# A nanobody against a Rheinheimera STAS domain

The target is a STAS domain-containing protein from Rheinheimera.

Target sequence: MSVQITPKADFLVVEFGHDLTIFTVRDCYEALKKLTSMTMEKVILDLSAVNDFDSSGVQLVLWVMQHHKDKNFTLTHSENPAVSRVFQLYSLDFTSDAAAI

Starting nanobody, numbered sequentially along the chain: EVQLVESGGGLVQPGGSLRLSCAASDYTYLIVGAGWYRQAPGKGREFVAAIDFVGSTEYADSVKGRFTISRDNSKNTVYLQMNSLRAEDTAVYYCAANLYNGEIRRYWGQGTQVTVSS

Predicted starting complex, target first:
């Protein structure tokens, strides 16, 4: 299972599977289109099970949040090393020399 | 063209508080990561605080325990809560952010003045 959406009382939980990569993002994309028809505002993106995560996975996560701006997304278990290391590459190093602009 | 818009600067007494905001002008852009820098008169620009996509934060030693960076994705905004302000915190504060709208690019705000004086 690439992704599962589970309604709770007043929020949705989006649980990603072990692989969030170029090989699975199309299935994730198709499943996540269902968020358009769901009325709950709060969405938890749960990354705890992710073992394999690449740049396509990053693009999918950014896409779902950008495409559903009407929802409040919270990432959970993002400290998972497989996930946090990849996201760090895209966040850029803000601790470097301020004169870089 | 998208812009980063800073607000919340001003004049405050020592020991006081201010909250700076940094928002992307086009809400279709996502803030991937953001940081605050400051530059006092006659000094170089220095790092203050940063927050990454997953919410992990980092602070300059001079502000740890007094400043808190946070983000509100529903408002596409990054905040810097500045408590226990001191005269040496007087500076122009700049927001920098990596914004996503199909690709990730870095942007800088124009700066907002913070003045701490009695």
């Amino acid at each position: 299972m690439s992704v599962q959406i589970t309604p709770k009382a007043d929020f949705l939980v989006v649980e990603f599977g072990h692989d969030l990569t170029i090989f699975t993002v199309r299935d994730c994309y198709e499943a996540l289109k269902k968020l358009t028809s769901m009325t709950m505002e709060k969405v938890i993106l749960d990354l705890s099970a992710v073992n394999d995560f690449d740049s396509s996975g990053v693009q999918l996560v950014l896409w779902v949040m950008q495409h559903h701006k009407d929802k409040n997304f919270t990432l959970t278990h993002s400290e998972n090393p497989a996930v946090s290391r990849v996201f760090q590459l895209y966040s850029l190093d803000f601790t470097s020399d301020a004169a870089a602009i | 063209e998208v812009q980063l818009v800073e607000s919340g600067g001003g004049l405050v007494q020592p020991g006081g508080s201010l909250r700076l905001s940094c928002a992307a002008s086009d809400y279709t852009y996502l803030i991937v990561g953001a940081g605050w820098y400051r530059q006092a008169p006659g000094k170089g620009r220095e790092f203050v605080a940063a927050i990454d996509f997953v919410g992990s934060t980092e602070y300059a030693d001079s502000v740890k325990g007094r400043f808190t960076i946070s983000r509100d994705n529903s408002k596409n905004t990054v905040y810097l809560q500045m408590n226990s302000l001191r005269a040496e915190d007087t500076a122009v504060y700049y927001c920098a952010a990596n914004l996503y709208n199909g690709e990730i690019r870095r942007y800088w705000g124009q700066g907002t003045q913070v003045t701490v004086s009695s």

All structures and binding effects here are computed predictions, not measurements.

## The surface around target Leu62 and Met65

The first candidate carries L30H in CDR1, where the binder's Leu30 rests against target Leu62. Its predicted affinity is decreased relative to the starting design, which remains the reference, the best design so far. No reliable bound structure emerges. A polar imidazole is probably a poor substitute for leucine against an aliphatic neighbor.

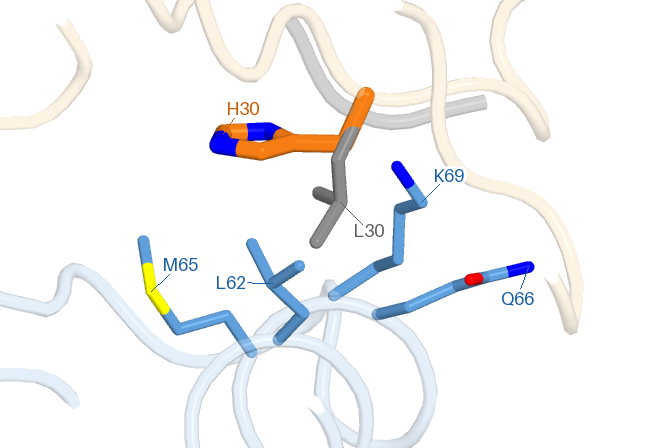
L30H near target Leu62, Met65, Gln66 and Lys69, with the old side chain gray, the new one orange and target residues blue. In every panel, a dashed line is a polar contact in that particular model; only those that persist from model to model count as bonds in the text.

F53L/N101Y alters two loops. In CDR2, Phe53 contacts target Val61, Leu62, Met65, Leu75 and Phe87 and makes a backbone hydrogen bond to Ser91; in CDR3, Asn101 hydrogen-bonds to target Gln66. Binding is predicted to be enhanced, and this candidate becomes the reference. Leu53 keeps only Met65, Leu75 and Phe87, Tyr101 lies against Gln66, and the binder's Tyr100 loses its hydrogen bond to target Gln59. Fit may matter more than the extent of contact, although either mutation could be responsible.

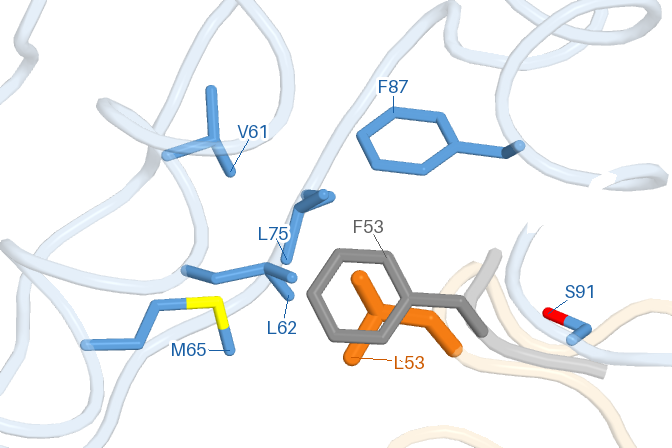
F53L among target Val61, Leu62, Met65, Leu75, Phe87 and Ser91.

L30V/A50V changes Leu30, now touching target Leu62 and Met65, and CDR2 Ala50, which meets target Phe94. The modelled hold on the target tightens, and both mutations are carried forward. Val30 sits against Met65 and Gln66, while Val50 stays on Phe94. Both sites remain nonpolar, and the compact branched side chains may fill them more snugly; their separate contributions are unknown.

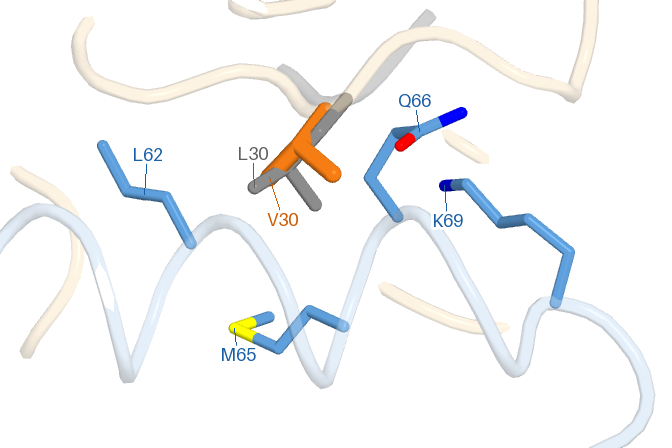
L30V beside target Leu62, Met65, Gln66 and Lys69.

Y100Q replaces a CDR3 ring that lies across the target's helical residues Leu62, Trp63 and Gln66. The predicted effect on binding is strongly negative, so Tyr100 stays. The complex cannot be modelled with confidence. Glutamine can still form hydrogen bonds, which suggests that what it lacks is the broad aromatic face covering leucine and tryptophan.

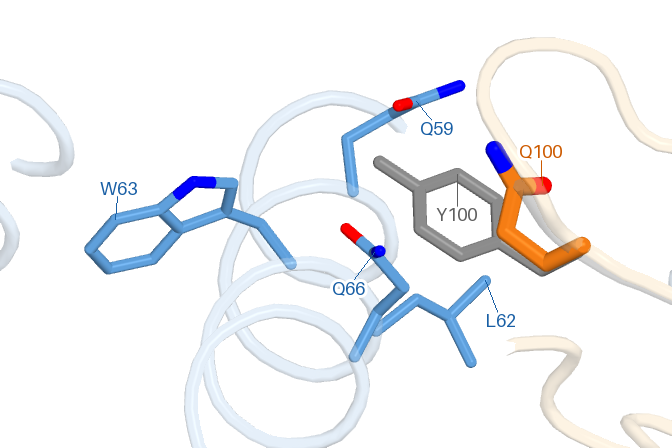
Y100Q laid onto the reference pose near target Gln59, Leu62, Trp63 and Gln66.

## The patch from target Phe87 to Phe94

G33A adds a methyl group to a CDR1 position with no persistent target contact. The computed association improves greatly, making this the new reference. Ala33 touches target Ser91, and target Asp93 gains a hydrogen bond from the binder's Asn98 and a salt bridge from its Arg106. Arg106 gives up target Asp97, and framework Arg45 and Trp108 leave target Ile101. The methyl probably fills a small gap or steadies the loop, allowing the interface to settle around Asp93.

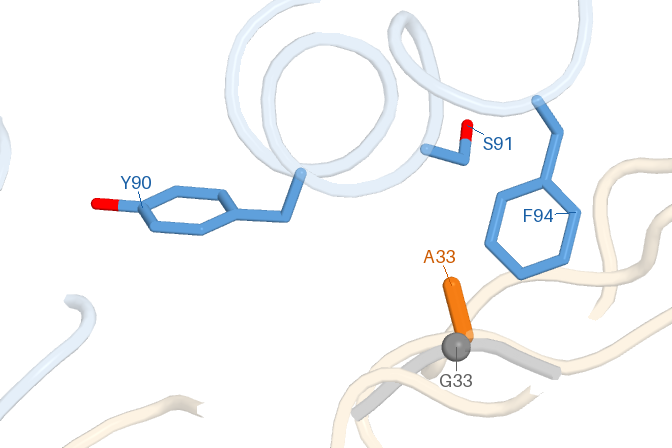
G33A next to target Tyr90, Ser91 and Phe94.

V50L/L53F enlarges two CDR2 residues: Val50, on target Phe94, and Leu53, on target Met65, Leu75 and Phe87. Predicted target engagement is sharply reduced, and the reference stands. Leu50 still meets Phe94, and Phe53 additionally reaches Val61 and Leu62. The binder's Tyr27 now leans on target Lys69, while its Asn73 loses a hydrogen bond to the backbone of target Phe73. The added contacts do not explain the decline; crowding is one possibility.

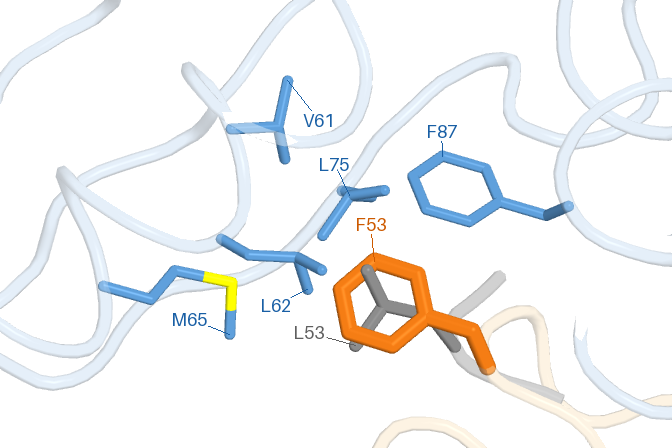
L53F, paired here with V50L, among target Val61, Leu62, Met65, Leu75 and Phe87.

V30N/L53F combines the same change to Leu53, in its hydrophobic site, with an amide in place of Val30, which touches target Met65 and Gln66. Computed affinity falls far below that of the reference, and neither mutation is kept. The binder has no dependable placement. Asparagine against methionine may be costly to desolvate, but the phenylalanine could equally be at fault.

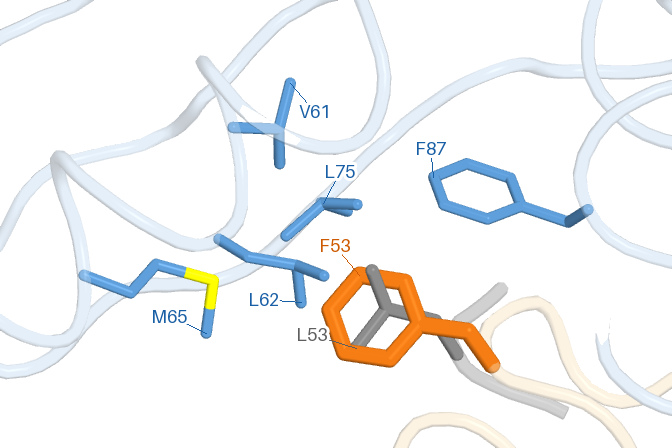
L53F, paired here with V30N, near target Val61, Leu62, Met65, Leu75 and Phe87.

V32I/V50G lengthens CDR1 Val32, which contacts target Leu62 and Tyr90, and removes the Val50 side chain from target Phe94. Binding is expected to be greatly reduced, leaving the reference in place. No convincing complex is obtained. Glycine probably leaves part of Phe94 uncovered, and isoleucine may crowd its neighbors, but the pair does not separate these effects.

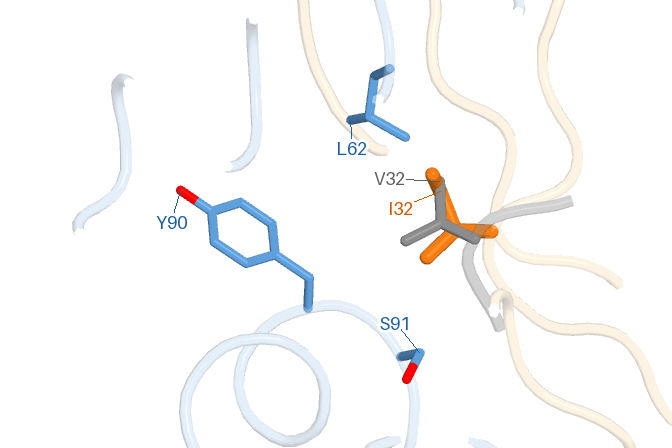
V32I beside target Leu62, Tyr90 and Ser91.

A34V/R106L changes CDR1 Ala34, which only grazes target Phe94, and CDR3 Arg106, which lies along that ring and forms the salt bridge to target Asp93. The predicted hold loosens markedly, and the candidate is set aside. Its bound arrangement is uncertain. Leucine cannot pair with a carboxylate, a plausible cause, though valine may also be too bulky at position 34.

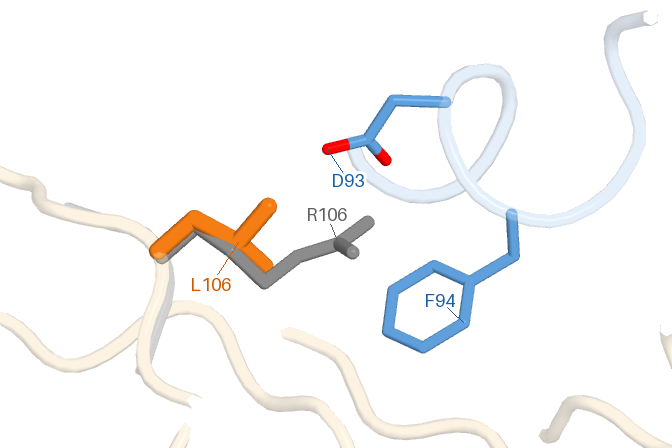
R106L laid onto the reference pose beside target Asp93 and Phe94.

## The rim near target Gln66 and Lys69

T28N/G102K alters two peripheral residues: CDR1 Thr28 brushes target Gln66 and Lys69, and CDR3 Gly102 brushes target Gln59. The computed effect on binding is negative, so both original residues stay. Asn28 remains just as marginal, and Lys102 finds no lasting partner. These contacts say little about the cause, although replacing glycine could restrict the CDR3 backbone.

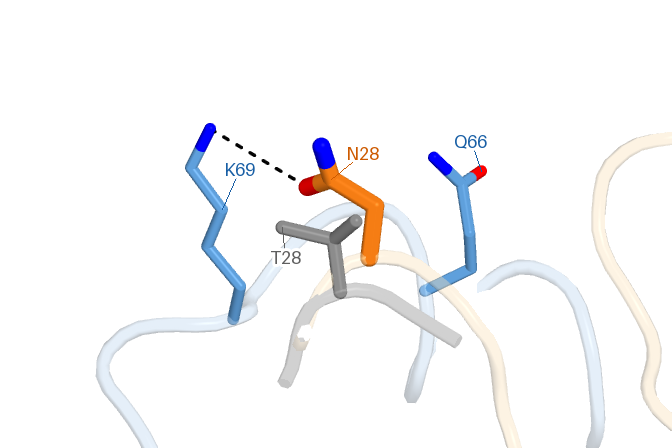
T28N near target Gln66 and Lys69.

V30H is a single mutation of the binder's valine against target Met65 and Gln66. The modelled association deteriorates severely, and Val30 is retained. As with the earlier histidine, no trustworthy pose is found. Both histidine candidates and the asparagine candidate fall behind, which points to a preference for an aliphatic side chain here.

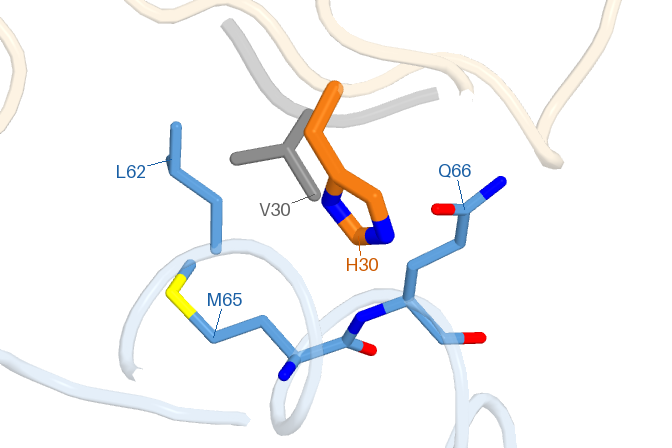
V30H beside target Leu62, Met65 and Gln66.

## Target Phe87, Asp93 and their surroundings

L53F/N98D changes Leu53, on target Met65, Leu75 and Phe87, and CDR3 Asn98, which hydrogen-bonds to target Asp93 and the backbone of Tyr90. Predicted engagement is far below that of the reference, which is kept. The model gives no secure binding position. Aspartate would lose the amide donor and put a negative charge beside Asp93. However, every return to Phe53 has accompanied a large decline, so the blame cannot be assigned.

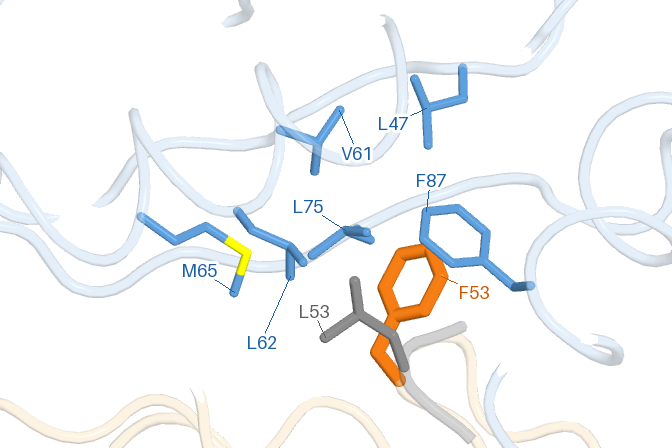
L53F laid onto the reference pose near target Leu47, Val61, Leu62, Met65, Leu75 and Phe87.

S56G/R106K removes the side chain of CDR2 Ser56, which skims target Ser84, and replaces Arg106, the partner of target Asp93 and Phe94. Predicted affinity is increased, and the candidate becomes the reference. Lys106 preserves both the salt bridge and the contact with the ring. Gly56 makes no consistent contact, but the binder's Asp52 now rests on target Phe87. Glycine may let CDR2 settle closer, though neither mutation is tested alone.

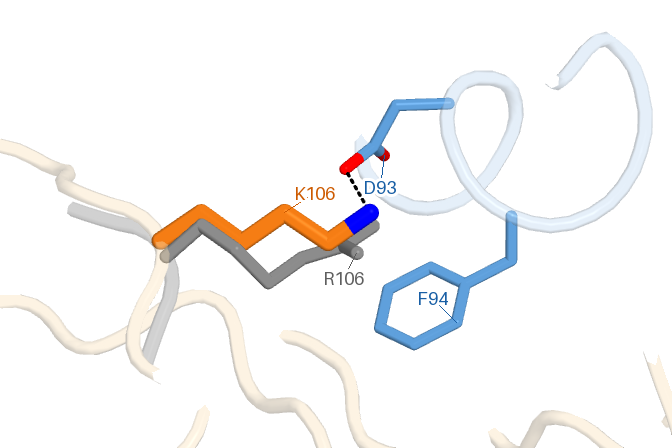
R106K beside target Asp93 and Phe94.

D52G/V54N changes Asp52, on target Phe87, and its CDR2 neighbor Val54, which touches target Leu75, His77 and Phe87. Binding is predicted to be reduced, and the reference is unchanged. Gly52 only grazes target Ser91. Asn54 keeps Phe87 and meets target Ser78, with a backbone hydrogen bond, but leaves Leu75 and His77. The binder's Lys106 adds a hydrogen bond to the backbone of target Asp93. The new polar contacts apparently do not repay the lost packing.

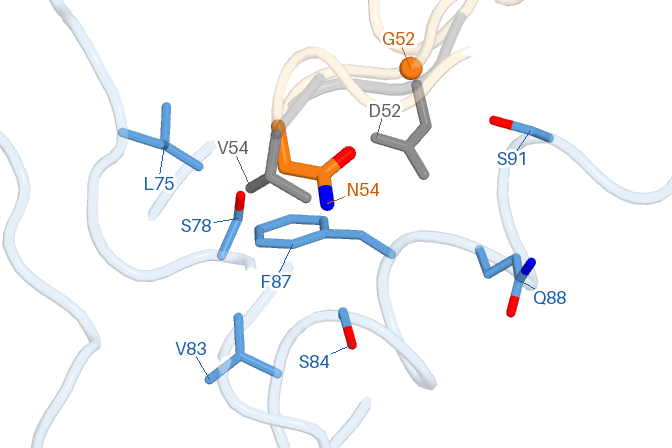
D52G/V54N near target Leu75, Ser78, Ser84, Phe87 and Ser91.

L53I/K106R makes conservative exchanges at Leu53, against target Met65, Leu75 and Phe87, and Lys106, against target Asp93 and Phe94. The modelled hold is essentially unchanged, and the reference is retained. Ile53 and Arg106 keep the same partners, although the binder's Asp52 slips off Phe87. Aliphatic character and positive charge seem to matter more at these positions than exact shape.

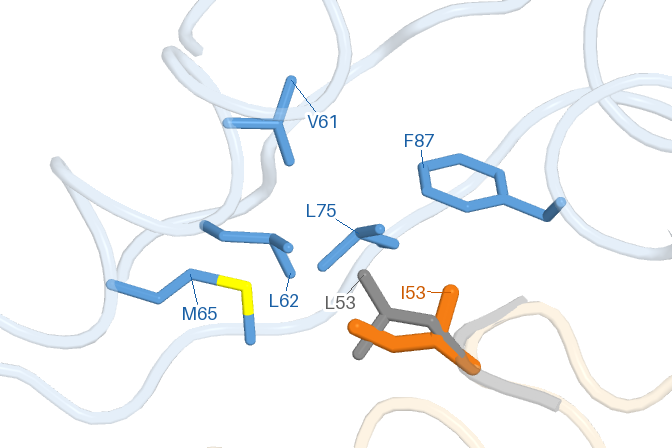
L53I among target Val61, Leu62, Met65, Leu75 and Phe87.

A34G/D52G strips the side chains from Ala34, at the edge of target Phe94, and Asp52, on target Phe87. The predicted effect on binding is negative, and neither mutation is adopted. Gly34 remains marginal to Phe94, while Gly52 loses Phe87 and just reaches target Ser91. Both Gly52 candidates decline, consistent with a useful side chain there, but two glycines may also make the binder too flexible.

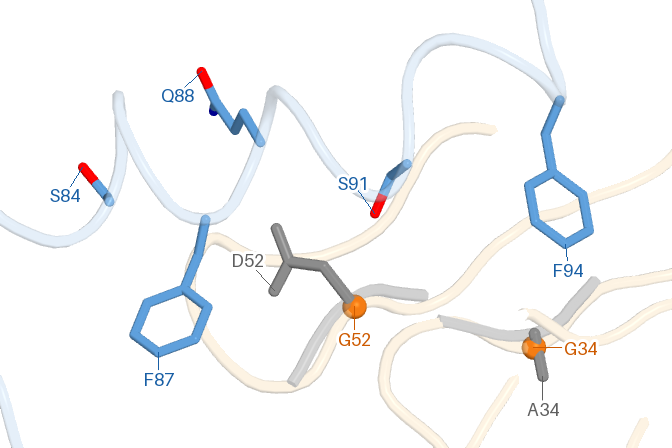
A34G/D52G near target Ser84, Phe87, Gln88, Ser91 and Phe94.

A33G/K106R reverts Ala33, which touches target Ser91, and Lys106, which meets target Asp93 and Phe94. The computed association deteriorates, so the reference stays. Gly33 hardly reaches Ser91, and Arg106 moves to target Leu92 and a salt bridge with Asp97. The binder's Val50 gains target Leu92 and its Glu58 gains Phe94, but framework Tyr37 loses its hydrogen bond and packing with Phe94, and Phe47 leaves target Thr95. Arginine pairs with Asp93 when Ala33 is present, so the missing methyl is the likelier cause of this shift.

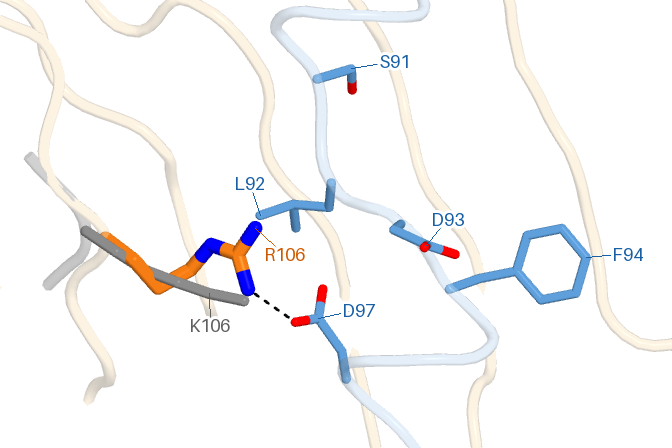
K106R near target Ser91, Leu92, Asp93, Phe94 and Asp97.

V32L/D52S enlarges Val32, on target Leu62 and Tyr90, and shortens Asp52, on target Phe87. Predicted engagement is reduced relative to the reference, which is kept. Leu32 extends to Phe87, and Ser52 stays on that ring. Hydrogen bonds appear from the binder's Val54 backbone to target His77 and from its Lys106 to the backbone of target Asp93, but its Ala96 loses target Phe94. The larger leucine may nudge the binder out of place, although the contacts give no clear answer.

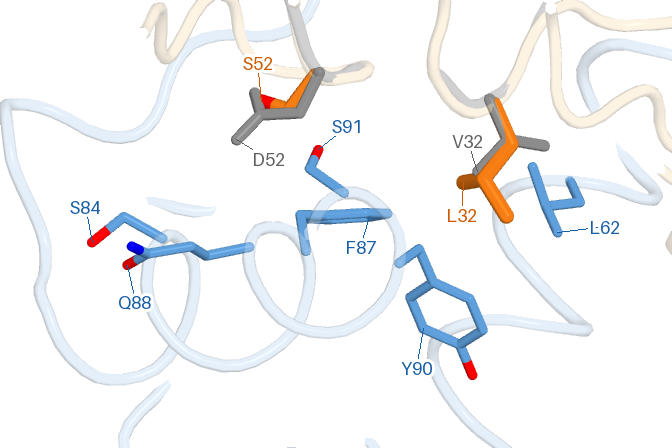
V32L/D52S near target Leu62, Ser84, Phe87, Gln88, Tyr90 and Ser91.

G35D/G102E puts acidic side chains on CDR1 Gly35, which lies just by target Phe94, and CDR3 Gly102, which skims target Gln59. Predicted affinity is greatly decreased, and the reference stands. No well-defined complex results. Aspartate may bury a charge beside the aromatic ring, and both candidates that replace Gly102 decline, so either site could contribute.

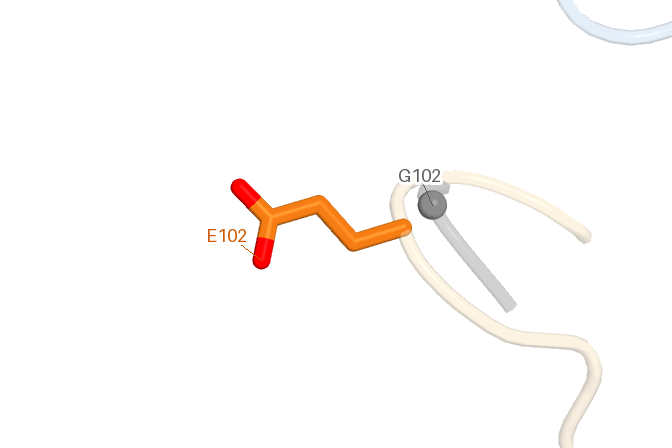
G102E laid onto the reference pose, with no target residue close enough to be drawn.

## The interface as a whole

The best design overall is the S56G/R106K candidate, which differs from the start by L30V/G33A/A50V/F53L/S56G/N101Y/R106K. It is predicted to bind far better than the starting nanobody, with a confidently modelled interface.

Final sequence: EVQLVESGGGLVQPGGSLRLSCAASDYTYVIVAAGWYRQAPGKGREFVAVIDLVGGTEYADSVKGRFTISRDNSKNTVYLQMNSLRAEDTAVYYCAANLYYGEIRKYWGQGTQVTVSS

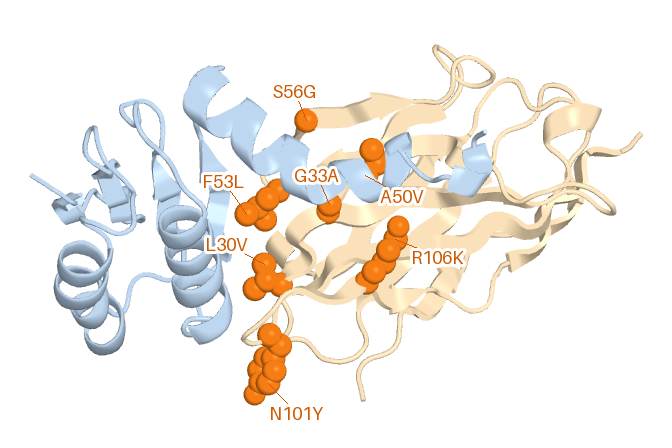
The final complex, with the target pale blue, the binder pale orange and side chains that differ from the start as orange spheres.

The predictions favor compact nonpolar side chains over the target's hydrophobic surface. On the binder, these are valine at 30 against Met65, valine at 32 against Leu62 and Tyr90, leucine or isoleucine at 53 against Met65, Leu75 and Phe87, and valine at 54 beside it. Target Phe94 is covered by the binder's Val50 and Ala96 and framework Tyr37 and Phe47. The clearest single-mutation evidence supports a methyl at binder position 33, against target Ser91, and an aromatic ring at 100, across target Leu62 and Trp63.

Polar groups are favored where they have a definite partner. Target Asp93 takes an amide from binder position 98 and a positive charge, lysine or arginine, from 106, while the CDR1 backbone hydrogen-bonds to target Lys69.

The predictions argue against polar residues at binder position 30 and glutamine at 100. On the weaker evidence of paired mutations, they also disfavor phenylalanine at 53, larger residues at 32, glycine at 50 or 52, charges at 35, 98 or 102, and loss of the charge at 106. Extra contacts alone do not bring better predicted binding; this target appears to reward side chains of the right size and polarity.